User: What are the two sequences?

Expert: The target, diphthamide biosynthesis protein 3: MAMFHDEVEIEDFQHDEDTETYFYPCPCGNNFSITKENLENGDDVAMCPSCSLIIKGIYDKDQGLL

The starting antibody Fv: VH: QVQLQESGPGLVKPSETLSLTCTVSGGSVSNKYSYHGWIRQPPGKGLEWIGSIHHRGISLYNPSLKSRVTISVDTSKNQFSLKMNSMTAADTAVYYCARRDQLKQSGGGYPFTPAFVYWGQGTLVTVSS VL: QSALTQPPSVSGAPGQRVAISCTGSSAIDFGNDGAHWYQQLPRTAPKLLIYGNTNRASGVPDRFSGSQSGTSASLVITGLQPEDEADYFCQSFDRSLNAHVFGTGTKVTVL

Predicted structure:
Amino acid sequence: MAMFHDEVEIEDFQHDEDTETYFYPCPCGNNFSITKENLENGDDVAMCPSCSLIIKGIYDKDQGLL
Amino acid sequence: QVQLQESGPGLVKPSETLSLTCTVSGGSVSNKYSYHGWIRQPPGKGLEWIGSIHHRGISLYNPSLKSRVTISVDTSKNQFSLKMNSMTAADTAVYYCARRDQLKQSGGGYPFTPAFVYWGQGTLVTVSS
Amino acid sequence: QSALTQPPSVSGAPGQRVAISCTGSSAIDFGNDGAHWYQQLPRTAPKLLIYGNTNRASGVPDRFSGSQSGTSASLVITGLQPEDEADYFCQSFDRSLNAHVFGTGTKVTVL
């Protein structure tokens, strides 16, 4: 089971409008990522596909995603 | 323009601890998208990654070195540092500080990929009696 | 043994094409983690040339190009110039060690 390493506000992620995905850099050189759709559905876990580290993406649903 | 500059002793006795500092200018050591770290090169040989750290404390170390290496960040001085215990002659090398930045790419795959974009000039550390 | 292996040297005359291979162990996944390439001129720090397999860093001439196929990556220099004489290193991530790794290095000689 992967362990949370940190909690990061979603506005601190880098947003890619083309894929509607939020990215945050992983120490392994890949990215933690989570889609806008998953965030809106209540998922707050961003996972790195290379090293399986995770972080939690924090956002306020009442303020929306941009 | 981000610039990195190593500082520290050029000579270390066997079994002692190396301490190096890298000063960041033209940018912030607290950049949310950057990892700061150390890479070394023995004379006439290749590059060896030592470790990297994010200002929030997320870090990764070369497993062959991690038992004797600590990398830390001092945000108030805009610096990061390397401490390496139990130095031996095999540790004689040029030590570079370096910064991995997220670089945007187009097309398929991930839209951001990090690489070691900024390097210091390097400082030779010799381990000798 | 290094997880990323390069030929020790390659050479070419001015104007020619040279290719540098970077062969990864089974722990290397260039498609997911990227192959990155650095140029190191004598007595200088490495300089990023190619990132994410194929992307040129800012200010790098288009005669430098990169590619990958599975566990192998390649840097190609066309129109070889005297200033290209340097050491070249590939770099990626070793998933078994959970570590960044550099290739063994290739010296390019311009004849």

User: Where is the site?

Expert: It centres on target residues Phe23 to Phe32, flanked by Asp12, Gln14 to Asp16, and the loop around Ser50. The starting Fv has no reliable placement there. All structures and binding effects here are computed predictions, not laboratory measurements. Antibody residues are marked VH or VL, unmarked residues are the target's, and numbering is sequential along each chain.

User: What happens with VH Tyr33 to Ile and VH Ile58 to Lys?

Expert: Predicted binding is essentially unchanged, so the parent sequence stays. Neither version settles on the target, leaving no contacts to compare in CDR-H1 or CDR-H2.

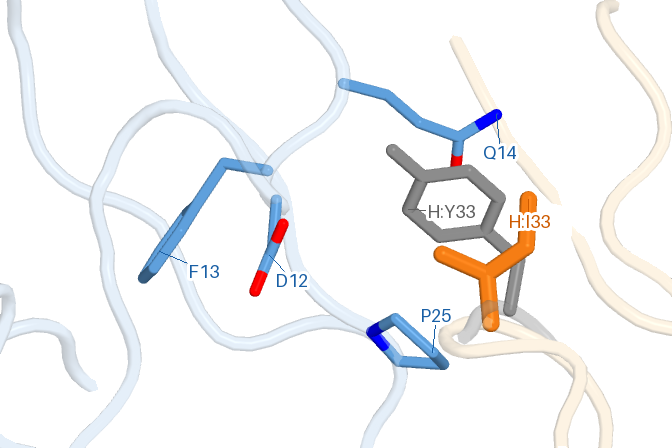
VH Tyr33 to Ile near target Asp12, Phe13, Gln14 and Pro25, with the old side chain gray, the new orange and the target blue. The close-ups each come from a single predicted structure, whose polar contacts are dashed; only those that persist from model to model count as bonds in the text.

User: And VH Arg100 to Gln with VH Gln102 to Tyr?

Expert: The modelled interaction gets stronger, and this becomes the parent sequence. CDR-H3 now has a defined position, with VH Tyr102 lying against Pro25 and Gly29 and hydrogen bonding to the Cys26 backbone. VH Gln100 makes no lasting contact, though removing the positive charge could matter too.

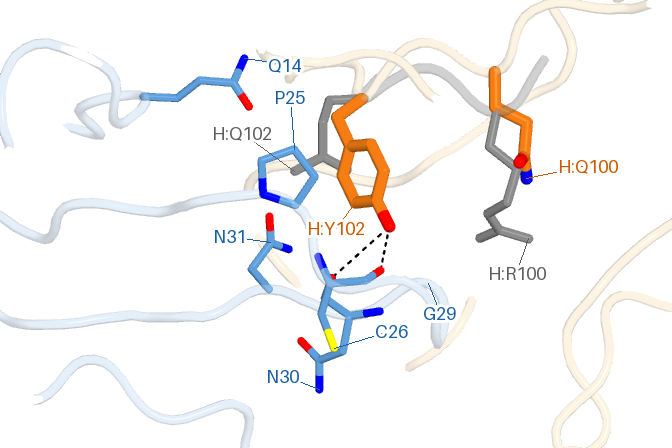
VH Gln102 to Tyr and VH Arg100 to Gln, with target Pro25, Cys26 and Gly29.

User: What about VH Tyr102 to Met with VL Asn98 to Ser?

Expert: Predicted binding is much weaker, and no dependable binding mode remains. Methionine lacks tyrosine's ring and hydroxyl, which may cost the bond to Cys26. VL Asn98 only grazes Cys28 in the parent sequence, so it seems the lesser factor.

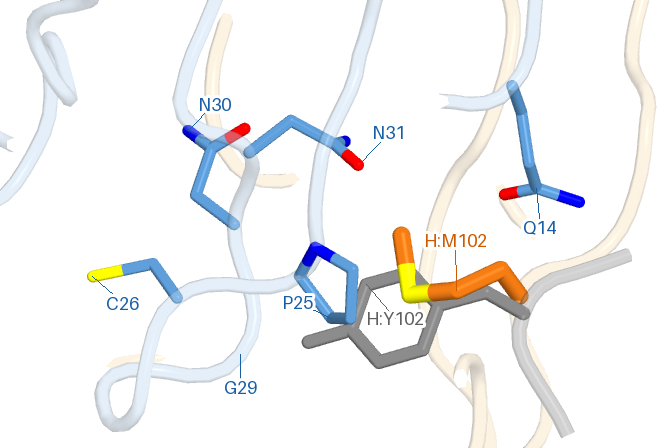
VH Tyr102 to Met, with target Pro25, Cys26 and Gly29.

User: How does VH Tyr102 to Arg fare alongside VL Phe93 to Asn?

Expert: The modelled interface deteriorates sharply, and the Fv's placement becomes uncertain. Arginine brings charge to the uncharged Pro25 and Gly29 patch, while asparagine removes the CDR-L3 ring resting on Cys28. Either could be responsible.

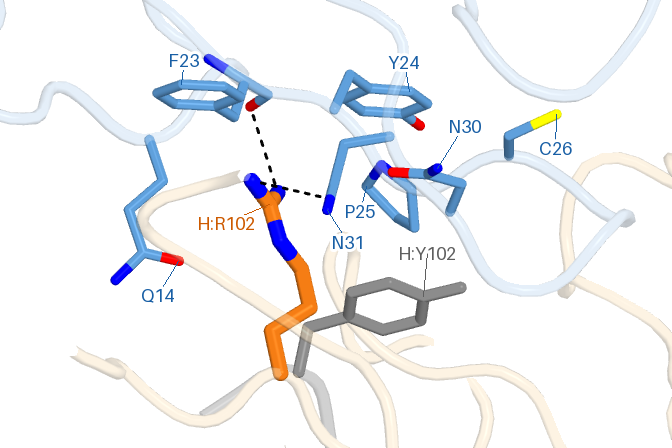
VH Tyr102 to Arg, with target Pro25, Cys26 and Asn31.

User: Suppose we change VH Tyr35 to Trp and VH Leu60 to Tyr?

Expert: The modelled interaction gets far weaker, with no convincing fit. In the parent sequence, VH Tyr35 hydrogen bonds to the Pro25 backbone and lines Pro25, Cys26 and Pro27, while VH Leu60 meets Pro27. Bulkier replacements may crowd this stretch.

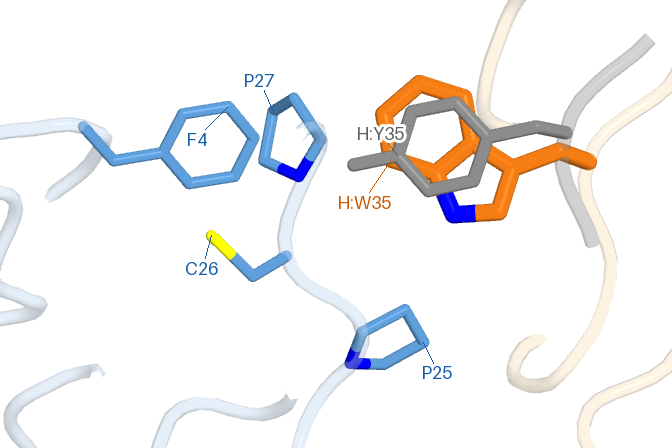
VH Tyr35 to Trp, with target Pro25, Cys26 and Pro27.

User: And VH Ser59 to Met with VH Leu60 to Trp?

Expert: Predicted binding is again much weaker, and the Fv fails to settle. VH Ser59 only brushes Pro27, whereas VH Leu60 sits against it, so tryptophan's bulk is the likelier problem.

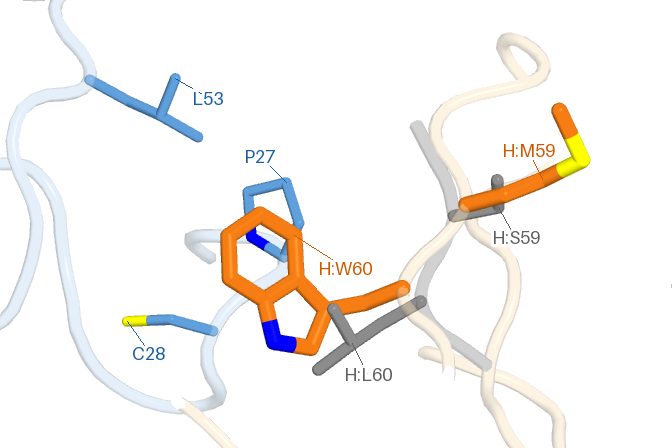
VH Leu60 to Trp and VH Ser59 to Met, with target Pro27, Cys28 and Leu53.

User: What does VH Tyr33 to Ile do with VH Ala115 to Asp?

Expert: The modelled interface deteriorates badly, leaving no clear orientation. VH Tyr33 now has something to lose: hydrogen bonds to the Asp12 and Phe13 backbone, which an isoleucine side chain cannot make, and packing that extends to Gln14 and Pro25. VH Ala115 has no stable target contact, but aspartate might disturb CDR-H3.

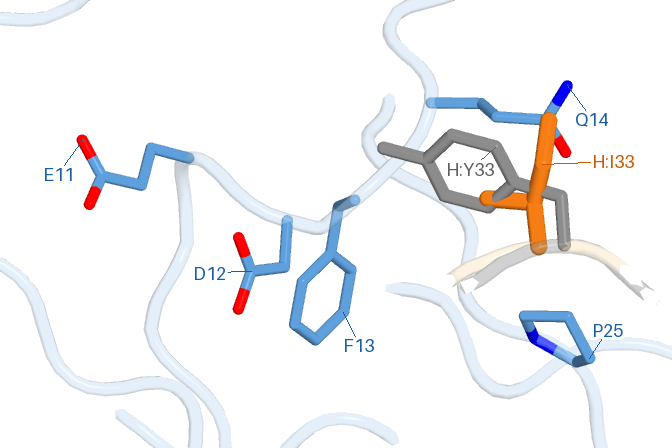
VH Tyr33 to Ile, with target Asp12, Phe13, Gln14 and Pro25.

User: How about VH Tyr102 to Leu with VH Phe112 to Tyr?

Expert: Predicted binding is far weaker, with no trustworthy arrangement. Leucine, like methionine, cannot replace the hydrogen bond to Cys26. VH Phe112 rests on Gln14 and Phe23, and the effect of adding a hydroxyl there cannot be separated out.

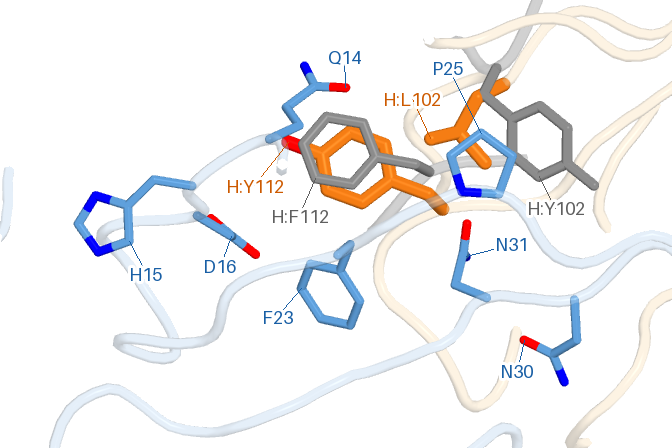
VH Phe112 to Tyr and VH Tyr102 to Leu, with target Gln14, Phe23 and Pro25.

User: What comes of VH Tyr33 to His and VH Ser59 to Phe?

Expert: The modelled interface improves, and both mutations enter the parent sequence. VH His33 keeps only the Gln14 packing, and VH Phe59 skims Pro27 just as serine does. Elsewhere, VH Arg56 gains contact with Val8. These contacts do not readily explain the improvement.

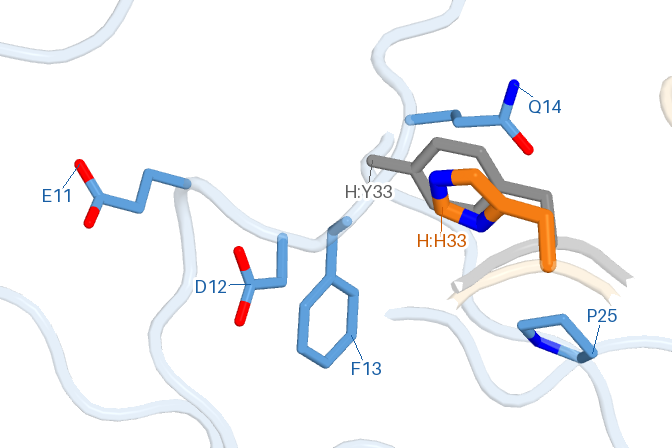
VH Tyr33 to His, with target Asp12, Phe13, Gln14 and Pro25.

User: And VH Gly57 to Ala with VH Leu60 to Tyr?

Expert: The modelled interaction gets much weaker. VH Tyr60 still meets Pro27, and VH Ala57, like glycine, makes no steady contact. Some contacts appear elsewhere, but VH Tyr35 loses its bond to Pro25, VH Arg56 leaves Val8, and VH Tyr110 leaves Gly29. A bigger ring or a stiffer CDR-H2 may be nudging the Fv out of position.

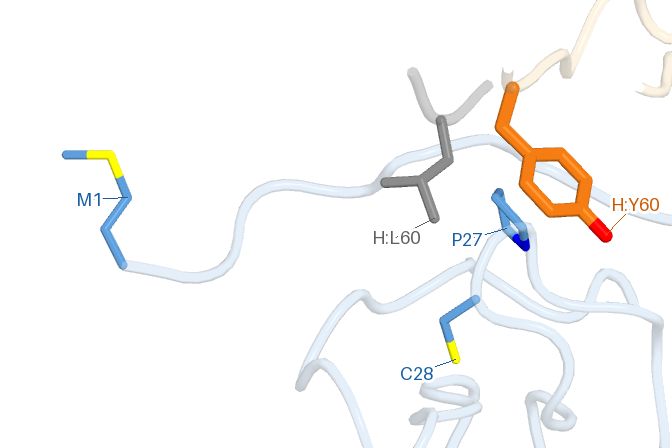
VH Leu60 to Tyr, with target Pro27 and Cys28.

User: What about VH Ile58 to Ala with VH Pro114 to Tyr?

Expert: Predicted binding is much weaker, and the placement is lost. Alanine shortens a hydrophobic side chain touching Phe4 and Pro27. Tyrosine replaces a compact proline against Gly29, perhaps crowding it or loosening CDR-H3.

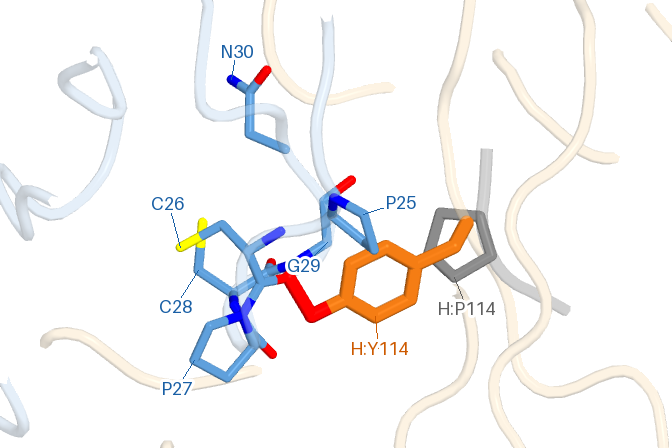
VH Pro114 to Tyr, with target Pro25, Gly29 and Asn30.

User: What follows from VH Tyr35 to Ser and VH Arg56 to Ser?

Expert: The modelled interface deteriorates severely, without a settled complex. Serine is probably too short to reproduce VH Tyr35's bond and packing at Pro25. The other serine gives up VH Arg56's salt bridge with Asp6 and its contacts with Glu7 and Val8.

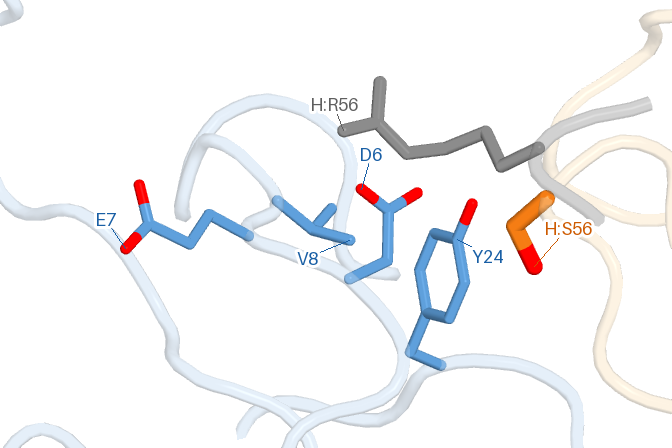
VH Arg56 to Ser, with target Asp6, Glu7 and Val8.

User: And VH Tyr102 to Gln with VH Phe112 to Trp?

Expert: Predicted binding is stronger, giving a new parent sequence. VH Gln102, the starting residue, trades tyrosine's bonds to the Cys26 and Gly29 backbone for bonds to Gln14 and Asn31. The broader VH Trp112 keeps Gln14, Phe23 and its backbone bond to Asn31, and adds His15 and Asp16. The Fv shifts, bringing VH Lys32 and VH His33 onto Tyr24 while some other contacts lapse. Either mutation could drive the gain.

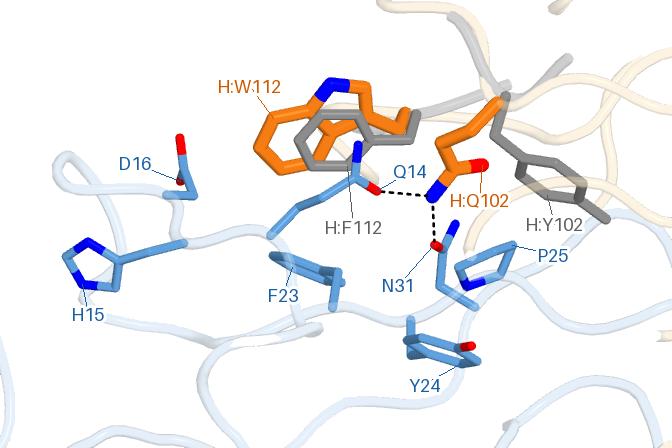
VH Phe112 to Trp and VH Tyr102 to Gln, with target Gln14, His15, Asp16, Phe23 and Asn31.

User: How do VH Arg56 to Asn and VL His100 to Ala fare?

Expert: The modelled interaction gets stronger, and both are carried forward. VH Asn56 exchanges the Asp6 salt bridge and Glu7 backbone bond for a hydrogen bond to Tyr24. VL Ala100 gives up histidine's contacts with Pro27 and Cys28. VH Trp112 leaves Asp16, but VH Ile58 gains Phe32 and Ile55, so better hydrophobic seating may outweigh the losses.

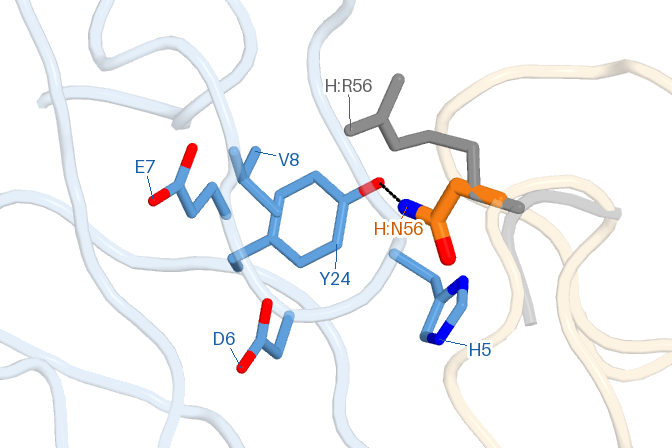
VH Arg56 to Asn, with target Asp6, Glu7 and Tyr24.

User: What about VH Ser52 to Asp with VH Leu60 to Phe?

Expert: Predicted binding is far weaker, with no reliable docking. VH Leu60 nestles among Pro27, Cys28 and Leu53, where a rigid ring may not fit. Aspartate also puts a charge beside Pro27, which VH Ser52 only grazes.

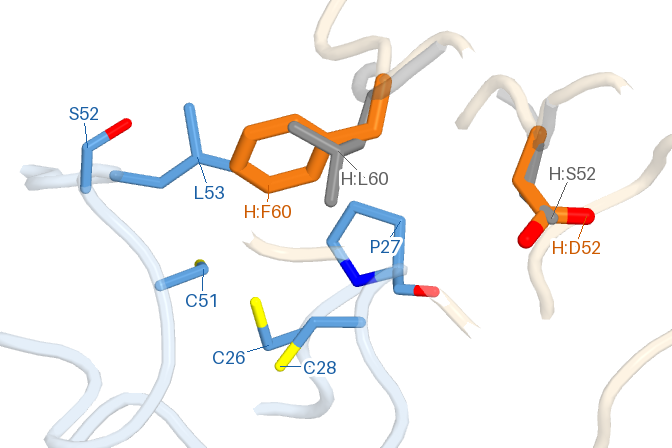
VH Leu60 to Phe and VH Ser52 to Asp, overlaid on the parent sequence's pose, with target Pro27, Cys28 and Leu53.

User: And VH Tyr35 to Glu with VL Phe93 to Leu?

Expert: The modelled interface deteriorates greatly, and no clear placement survives. Glutamate offers neither tyrosine's ring nor its hydroxyl donor for the Pro25 backbone. Leucine may cover Cys28, Ser50 and Cys51 less fully than VL Phe93.

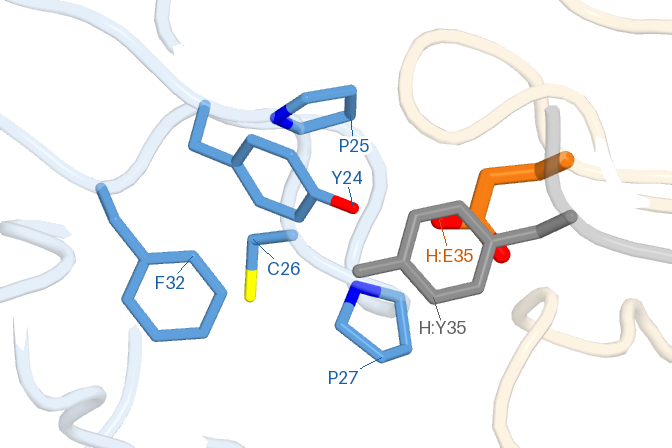
VH Tyr35 to Glu, with target Pro25, Cys26 and Pro27.

User: Which design is best overall?

Expert: The one that introduces VH Asn56 and VL Ala100, on top of VH His33, VH Phe59, VH Gln100 and VH Trp112. Its modelled interface is confident, and predicted binding is far stronger than at the start.

Its sequence: VH: QVQLQESGPGLVKPSETLSLTCTVSGGSVSNKHSYHGWIRQPPGKGLEWIGSIHHNGIFLYNPSLKSRVTISVDTSKNQFSLKMNSMTAADTAVYYCARQDQLKQSGGGYPWTPAFVYWGQGTLVTVSS VL: QSALTQPPSVSGAPGQRVAISCTGSSAIDFGNDGAHWYQQLPRTAPKLLIYGNTNRASGVPDRFSGSQSGTSASLVITGLQPEDEADYFCQSFDRSLNAAVFGTGTKVTVL

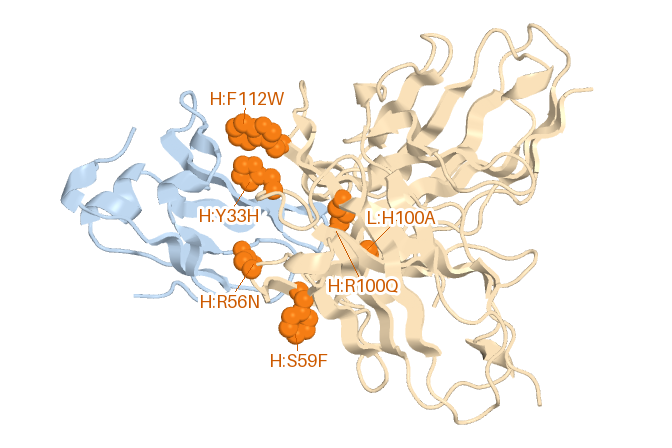
The whole final complex, with the target pale blue, the Fv pale orange and side chains differing from the start as orange spheres.

User: What does this target want from a binder?

Expert: The predictions favor close packing and neutral hydrogen bonding along Pro25 to Gly29. VH Tyr35 supplies a ring and a backbone bond, VH Gln100 bonds to the Pro27 backbone, and compact VH Pro114 lies on Gly29. Aliphatic VH Ile58 and VH Leu60 cover Pro27, and aromatic VL Phe93 covers Cys28.

Around this core, they favor a broad ring at VH 112 against Gln14 and Phe23, and an uncharged hydrogen-bonding side chain, glutamine or tyrosine, at VH 102. Polar residues line the rim: VH Lys32 and VH His33 at Asp12, VH His54 and VH Asn56 at Tyr24, and VL Asp33 and VL Arg95 at Ser50.

They disfavor aromatics at VH 60, replacing VH Tyr35 or VL Phe93, and methionine, leucine or arginine at VH 102. Every design changes two residues at once, so these preferences are inferences, firmest where a position recurs with different partners.